Variants of a Minibinder Against a YmgB/AriR Family Protein

The target is a biofilm development regulator of the YmgB/AriR family, from Pluralibacter.

Target sequence: MMLSLNNAVKMSEQLNNSGFYSSIADKNLVSYFFNSGSRFEDEKLILGAAVRNILALGRSVTNKNLIVSLLTMLECSSDDVVSADIIRHTLEIVVQYTHDDL

Starting binder sequence: SYKEYLMDRLKLLYKIYKKFGISKEEYKKLLQNVLNEAKAMINMPEEKLKEKPEDVDKEKKEKRPGNYYEYSFEEIKGNKEILKMVKDFIKKYQ

Predicted complex (target, then binder):
Amino acid sequence: MMLSLNNAVKMSEQLNNSGFYSSIADKNLVSYFFNSGSRFEDEKLILGAAVRNILALGRSVTNKNLIVSLLTMLECSSDDVVSADIIRHTLEIVVQYTHDDL
Amino acid sequence: SYKEYLMDRLKLLYKIYKKFGISKEEYKKLLQNVLNEAKAMINMPEEKLKEKPEDVDKEKKEKRPGNYYEYSFEEIKGNKEILKMVKDFIKKYQ
Repeated sequence: MMLSLNNAVKMSEQLNNSGFYSSIADKNLVSYFFNSGSRFEDEKLILGAAVRNILALGRSVTNKNLIVSLLTMLECSSDDVVSADIIRHTLEIVVQYTHDDL
Repeated sequence: SYKEYLMDRLKLLYKIYKKFGISKEEYKKLLQNVLNEAKAMINMPEEKLKEKPEDVDKEKKEKRPGNYYEYSFEEIKGNKEILKMVKDFIKKYQ
């Protein structure tokens, strides 16, 4: 078996915290956020909101759709510099993990 | 620096525009938002600009990359080079 006890606990935690994250197509992106412990706690919440908005529109949760959703959220938060910084940081991470081809 | 922060954000928007082909209209809106922020910051009354440390009292935010709270009043107030930089970027890369 390739699955370890630690790996099984990690997968269970992801499912318990939000089914929305399992909808994200890019597994590397999800792994980055969840391997960071509590470091990106606010950014994970923002990511979840973006995923929720995409699913409400009936769209797949691709990195392109995440970027569009996050940009929209950033526009709506222009008067709250703390929220905007969190959204911007989330957006930077998604862009970093987004590949041009394939 | 605040200038570098804004440049990094402008570069991010350009990458998104070129990489994902968001509409030119949407890209222009996002660039204008950066310009509007820059204008608001450099024209902000001194007393309001000094109040920004109050948001930092929520300790989680002190550890974040791009802690804009670390930028001094002298760096921001009336710094026309910040506006020039943003306007030059928009002219060149929109």

Every structure and every change in binding described here comes from computation, not measurement.

The first candidate puts Leu12Arg, Phe20Leu and Arg64Lys into the starting binder, which serves as the initial template. For this variant, predicted affinity falls. In the template, Leu12 of helix 1 rests against target Leu91, Glu92 and Val95, loop residue Phe20 meets target Ile67 and Thr98, and loop residue Arg64 forms salt bridges with target Glu43 and Asp85. The variant cannot be placed reliably. A charge in the largely nonpolar site of Leu12 is a plausible cost, but any of the mutations could contribute.

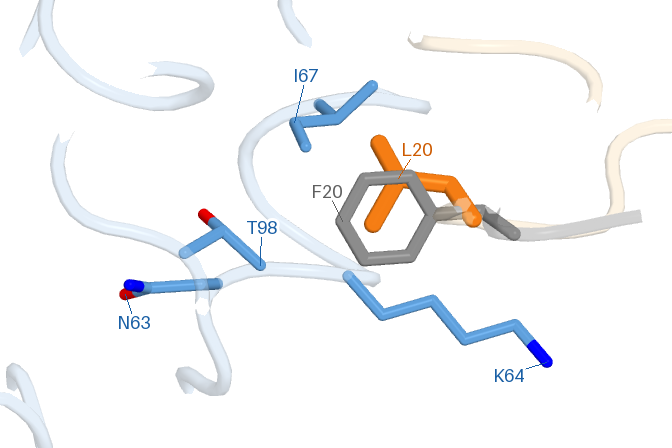
Phe20Leu overlaid on the template's pose, with the old side chain gray, the new one orange, and target Asn63, Lys64, Ile67 and Thr98 blue. Only one of the repeated predictions is pictured each time, with dashes for its possible hydrogen bonds; the discussion ignores those that don't recur across predictions.

The computed verdict on Arg64Leu alone is a probable loss in affinity. Leucine might preserve the arginine's packing against target Ile86, but it cannot pair with target Glu43 or Asp85. No dependable pose emerges, so blaming the lost charge is an inference.

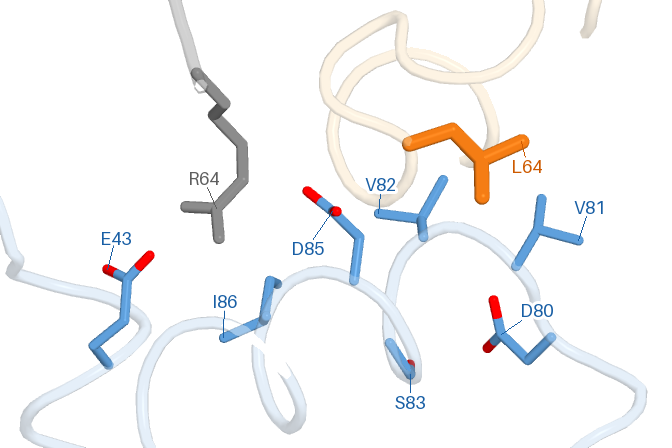
Arg64Leu overlaid on the template's pose, near target Glu43, Asp85 and Ile86.

Predicted affinity following Asn33Ser, Arg64Asp and Tyr69Ser turns out lower. Binder Asn33 in helix 2 only grazes target Glu75, as loop residue Tyr69 does target Val82. The binding mode is uncertain, but the likeliest burden is Asp64, which brings a negative charge to an acidic patch of the target.

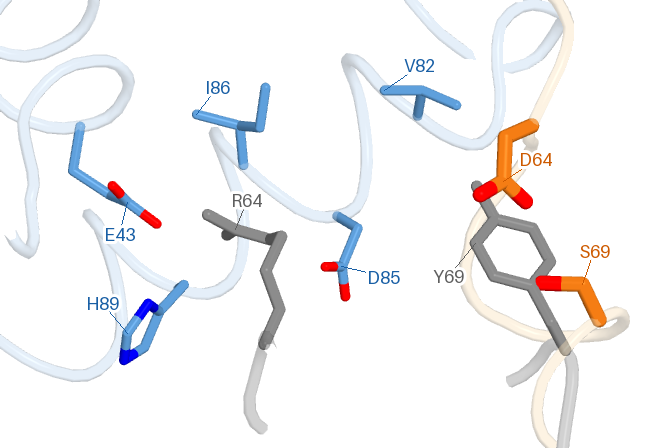
Arg64Asp and Tyr69Ser overlaid on the template's pose, near target Glu43, Val82 and Asp85.

When Arg9Glu, Lys61Arg and Tyr69Val enter the template, modelled binding declines. Binder Arg9 in helix 1 originally lies against target Arg88, Lys61 in helix 3 has no stable partner, and Tyr69 is peripheral. Without a trustworthy pose for the variant, the cause remains open.

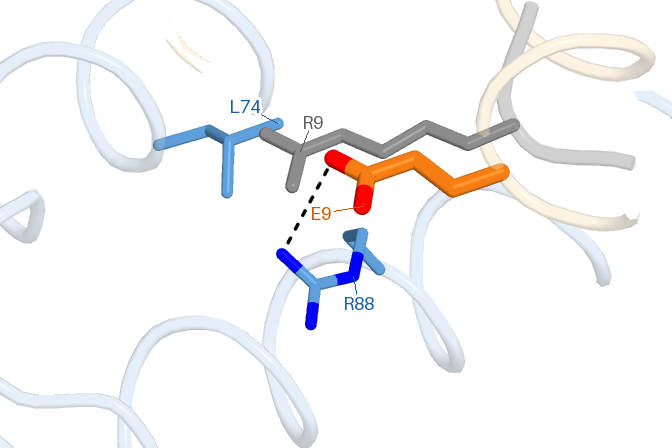
Arg9Glu with target Leu74 and Arg88.

For the Gly21Ile variant, predicted affinity rises sharply relative to the template. Glycine, in the loop after helix 1, has no side chain and makes no lasting contact, whereas isoleucine reaches target Lys64 and Ile67. Its branched hydrocarbon probably suits both the target isoleucine and the nonpolar stem of the lysine. The binder also shifts: its Tyr5, Asp8 and Lys19 gain contacts with target Ala84, Arg88 and Val95, respectively, while its Lys15 and Phe20 lose their packing. This candidate becomes the template.

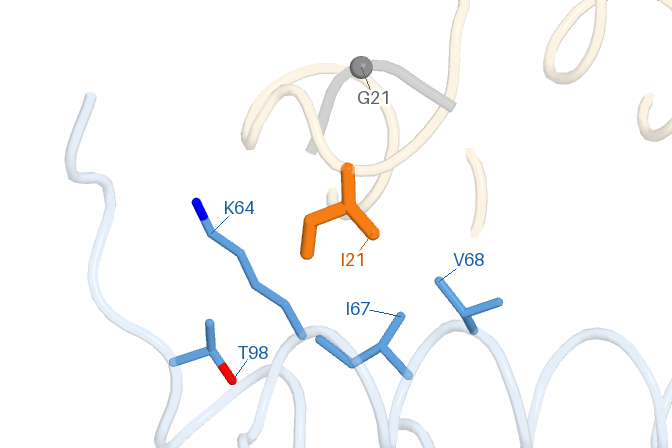
Gly21Ile with target Lys64, Ile67, Val68 and Thr98.

The prediction for Val56Ile, Gly66Asp and Tyr71Phe is a probable gain in affinity. Two previously unengaged binder positions join the interface, with Ile56 in helix 3 touching target Val82 and loop residue Asp66 forming a salt bridge with target Arg39. Loop residue Phe71 keeps the tyrosine's contact with target Val81 and adds target Val82 and Asp85. Better coverage of the valines and the new charge pair may both help, though their shares cannot be separated. All three mutations are carried forward.

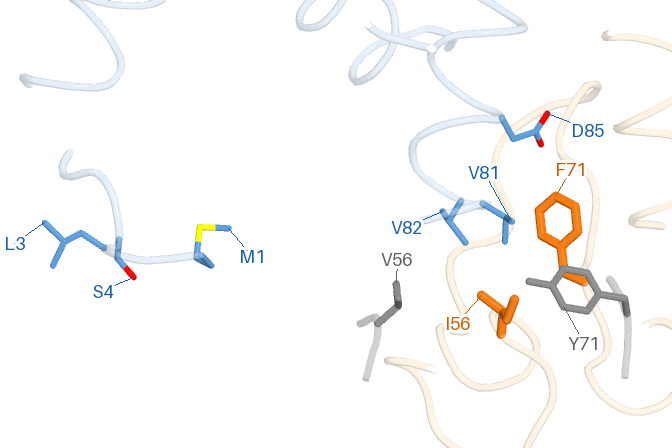
Tyr71Phe and Val56Ile with target Val81, Val82 and Asp85.

Computed affinity following Pro65Tyr turns out lower. The loop proline sits against target Arg39, while the larger tyrosine finds no steady partner, and binder Tyr2 and Tyr69 lose contacts with target Val81 and Arg88, respectively. Proline restricts the backbone and may hold this loop in a useful shape. It stays in the template.

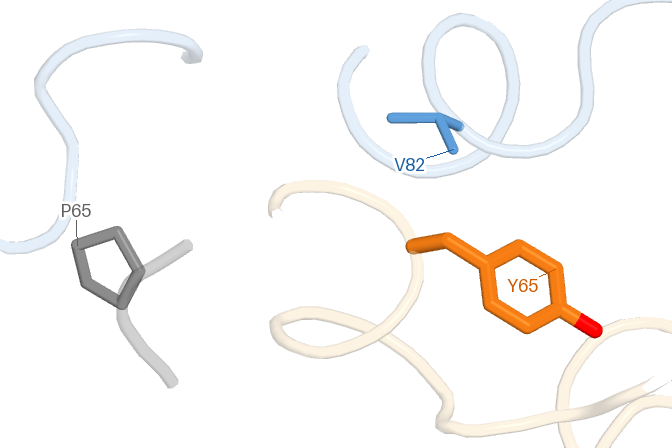
Pro65Tyr near target Val82, with the template overlaid on the new pose.

When Ile21Thr, Lys50Phe and Phe71Met are introduced, predicted binding declines steeply. Binder Thr21 still meets target Lys64 and Ile67, but with a smaller, more polar side chain. Met71 retains target Val81 and gives up target Val82 and Asp85, while Phe50 in helix 3 loses the lysine's faint contact with target Asp79. Thinner nonpolar packing at positions 21 and 71 is a reasonable explanation.

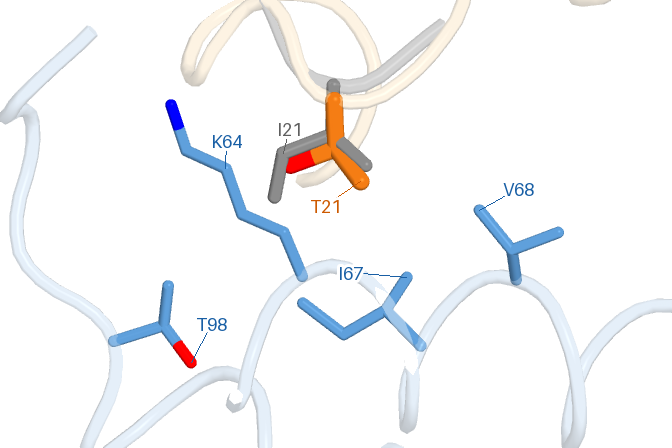
Ile21Thr with target Lys64, Ile67, Val68 and Thr98.

For the Lys19Glu variant, modelled affinity falls far below the template's. At the end of helix 1, binder Lys19 leans on target Val95, donates a hydrogen bond to the backbone of target Thr98 and forms a salt bridge with target Asp100. Glutamate can supply neither polar interaction and would be expected to repel the aspartate. Although the variant has no reliable pose, this single mutation shows how sensitive the position is.

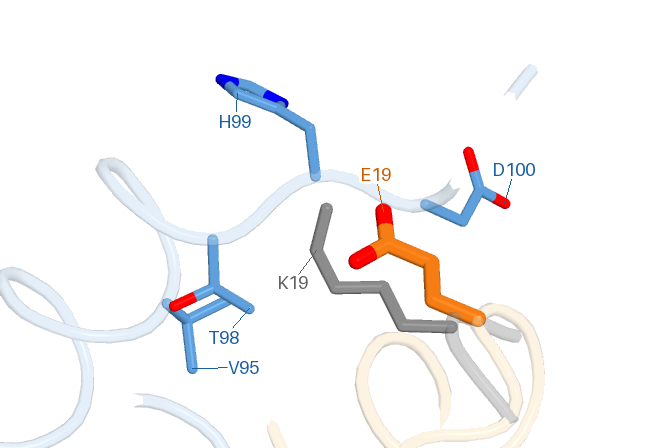
Lys19Glu with target Val95, Thr98, His99 and Asp100.

The computed verdict on Leu13Val, Arg64Lys and Asp66Glu is a probable large loss in affinity. In this template, binder Arg64 pairs with target Asp42 and Glu43, and binder Asp66 with target Arg39. Neither replacement holds a contact, and binder Pro65 also leaves target Arg39. In helix 1, Val13 loses a marginal contact with target Leu71. Every charge is conserved, which suggests that side-chain length and shape matter here.

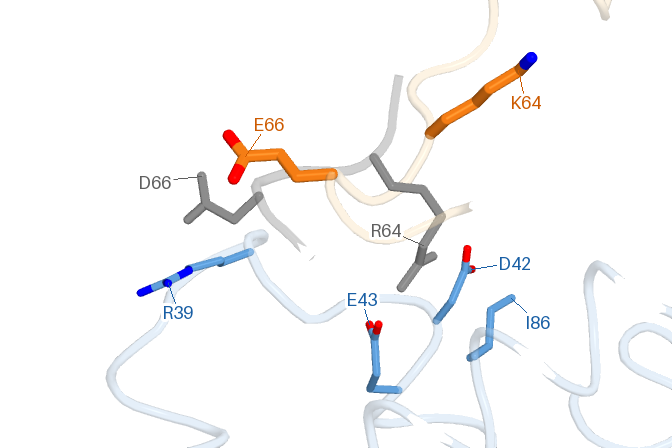
Arg64Lys and Asp66Glu with target Arg39, Asp42, Glu43 and Ile86.

Predicted affinity following Ile22Thr, Glu37Leu and Asp66Tyr turns out much lower. In the template, loop residue Ile22 brushes target Leu71, and Glu37 in helix 2 rests on target Ser78. The mutations make the first side chain more polar and the second nonpolar, and remove the charge that pairs with target Arg39. The variant's placement is too uncertain to apportion the loss.

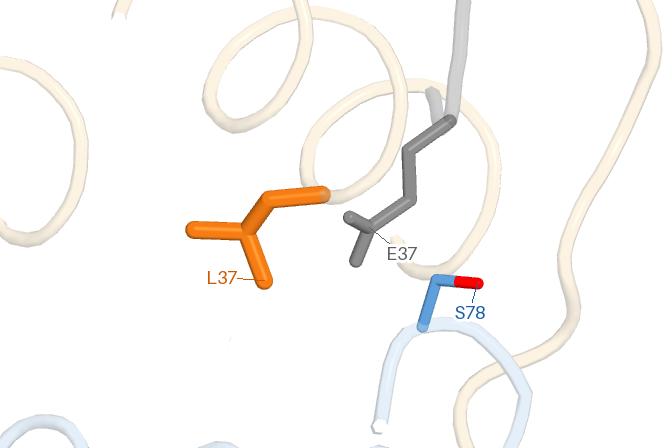
Glu37Leu overlaid on the template's pose, beside target Ser78.

When Pro53Ile, Lys60Tyr and Arg64Ser enter the template, modelled binding improves. Binder Tyr60 in helix 3 lies against target Val82 and hydrogen bonds to target Asp85, where the lysine has no stable contact. Ser64 gives up the arginine's salt bridges and only skims target Asp42, and position 53 stays out of the interface. As the pose shifts, binder Lys15 pairs with target Glu92 and binder Lys52 bonds to the backbone of target Asp79. Since earlier candidates lacking Arg64 all fare worse, the tyrosine and the new pose plausibly compensate for its removal. This candidate becomes the template.

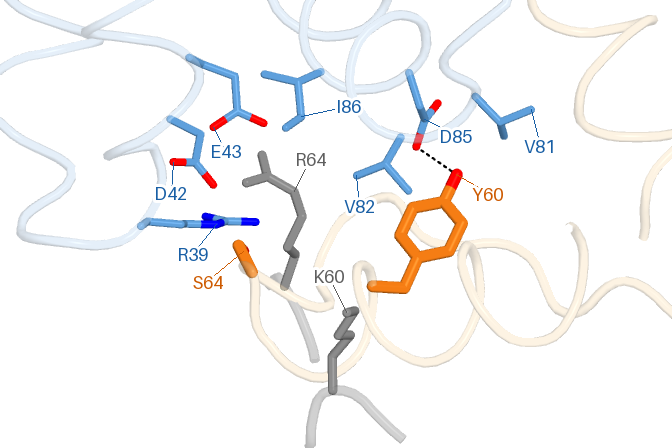
Arg64Ser and Lys60Tyr with target Asp42, Glu43, Val82 and Asp85.

For the variant with Leu30Tyr, Glu59Asp and Tyr69Asp, predicted affinity stays level. Tyr30 in helix 2 keeps target Glu75 but loses target Leu71. Asp59 in helix 3, like the glutamate, touches target Val82 and sits near the like charge of target Asp80. Asp69 loses the tyrosine's packing with target Asp85 and its hydrogen bond to target Arg88, but binder Tyr5 and Asp8 make new interactions with those residues, perhaps offsetting the loss. The template is retained.

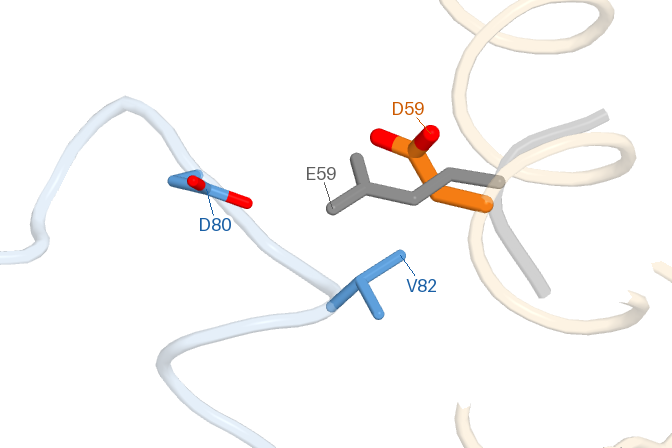
Glu59Asp with target Asp80 and Val82.

The prediction for Lys29Glu, Asp66Gly and Tyr69Ile is probably no real difference in affinity. Binder position 29 in helix 2 is unengaged either way. Gly66 drops the salt bridge to target Arg39, and Ile69 keeps only a light touch on target Asp85. Meanwhile, binder Asp8 pairs with target Arg88, and binder Tyr5 and Tyr60 settle against target Asp85. The Asp66 bridge thus appears dispensable in this setting. None of the mutations is kept.

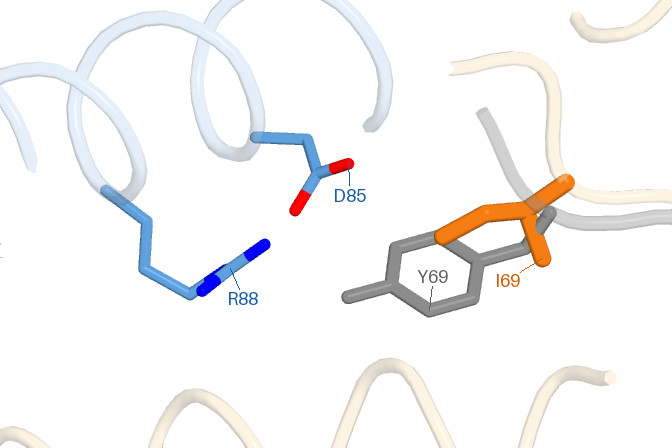
Tyr69Ile with target Asp85 and Arg88.

Computed affinity following Asn67Arg turns out essentially unchanged. The loop asparagine hydrogen bonds to target Glu43 and His89, whereas arginine loses those bonds and approaches the positive charge of target Arg88. The contacts do not explain why this is tolerated, and the template stands.

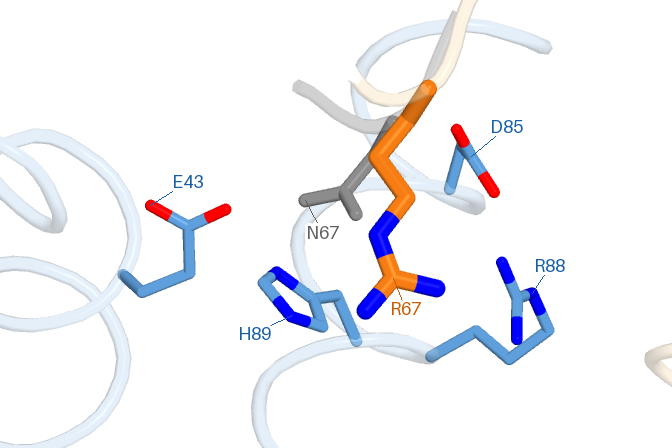
Asn67Arg with target Glu43, Asp85, Arg88 and His89.

When Asn67Leu is introduced instead, predicted binding holds steady. Leucine exchanges the hydrogen bonds for packing against target Ile86 and His89. With polar, charged and nonpolar residues faring alike, binder position 67 seems to ask for no particular chemistry. Asparagine remains.

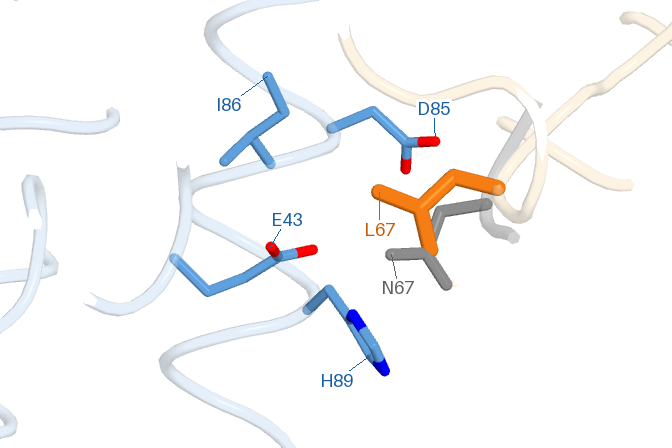
Asn67Leu with target Glu43, Asp85, Ile86 and His89.

For the variant with Tyr5Phe, Phe20Ile and Glu59Arg, modelled affinity stays level. Phe5 in helix 1 meets target Val81 as the tyrosine does, and position 20 has no lasting contact before or after. Arg59 turns a like-charge encounter with target Asp80 into a salt bridge, and binder Lys63 gains one with target Asp42. These pairs bring no evident net benefit, possibly because water competes for the charges. The template is unchanged.

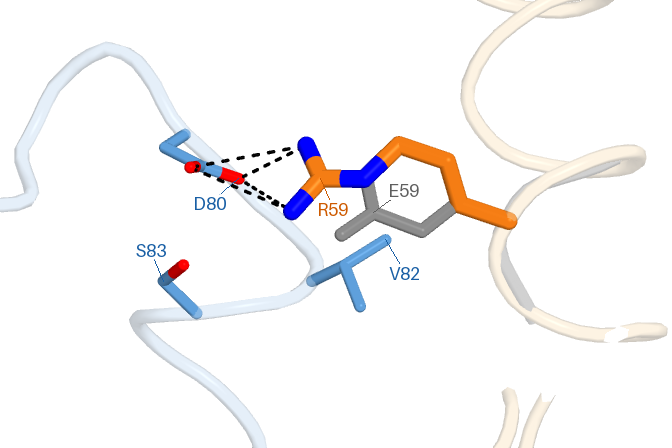
Glu59Arg with target Asp80, Val82 and Ser83.

The computed verdict on Ile16Leu, Ile56Leu and Asp66Ile is a probable large loss in affinity. Binder Ile16 in helix 1 spans target Ile67, Leu71 and Val95, but leucine keeps only Leu71, and nearby binder Ile21 loses target Lys64. Leu56 preserves the contact with target Val81, while Ile66 trades its salt bridge for packing against target Phe40 and His89. Because an earlier candidate tolerates losing that bridge, poorer fit at position 16 is a likely cause, although bulk at position 66 may also count.

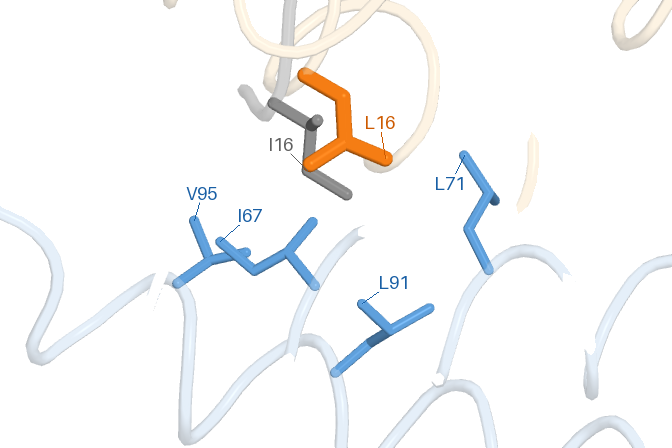
Ile16Leu with target Ile67, Leu71, Leu91 and Val95.

Predicted affinity following Arg9Phe, Leu30Asn and Tyr69Lys turns out much lower. Phe9 touches target Leu74 as the template's arginine does, but Asn30 loses target Leu71 and Glu75, and Lys69 loses target Asp85 and Arg88. The pose moves, and binder Asn33 no longer hydrogen bonds to target Glu75. A small polar residue at position 30 may loosen helix 2 where tyrosine does not, though the other mutations cannot be excluded.

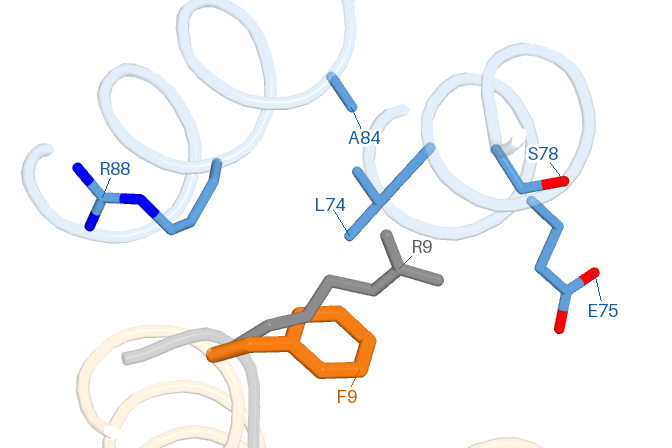
Arg9Phe with target Leu74, Glu75, Ser78, Ala84 and Arg88.

The highest-ranked design in the series carries Gly21Ile, Pro53Ile, Val56Ile, Lys60Tyr, Arg64Ser, Gly66Asp and Tyr71Phe. It is predicted to bind far better than the starting binder, and its interface is modelled with confidence.

Final binder sequence: SYKEYLMDRLKLLYKIYKKFIISKEEYKKLLQNVLNEAKAMINMPEEKLKEKIEDIDKEYKEKSPDNYYEFSFEEIKGNKEILKMVKDFIKKYQ

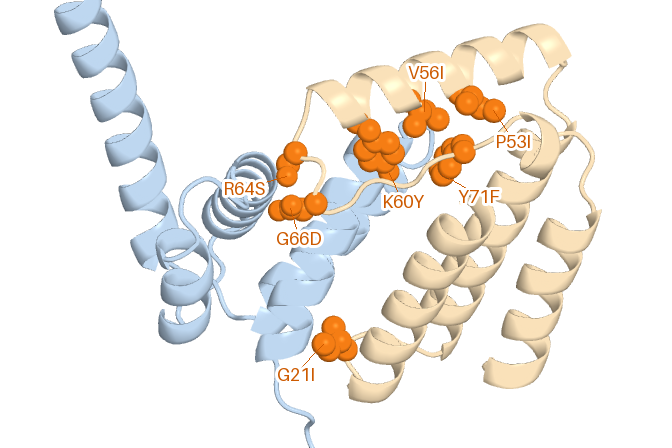
The final complex, with the target pale blue, the binder pale orange and the side chains that differ from the start as orange spheres.

Against this target, the predictions favor close nonpolar packing on two patches. The first, around target Ile67, Leu71, Leu91 and Val95, is covered by binder Leu12, Ile16, Ile21 and Leu30, with binder Lys19 reaching target Asp100 at its edge. Single mutations give the firmest support to isoleucine at position 21 and lysine at position 19. The second patch, target Val81 and Val82, takes aliphatic and aromatic side chains from binder Ile56, Tyr60 and Phe71, with the tyrosine also bonding to target Asp85.

The predictions disfavor a negative charge at binder position 19, tyrosine in place of Pro65, and removing Arg64 without new contacts to compensate. With less certainty, because the mutations come in groups, they also disfavor charged or small polar residues at positions 12, 21 and 30, leucine at 16 and methionine at 71. Positions 59 and 67 accept varied chemistry, and an added salt bridge does not necessarily raise predicted affinity.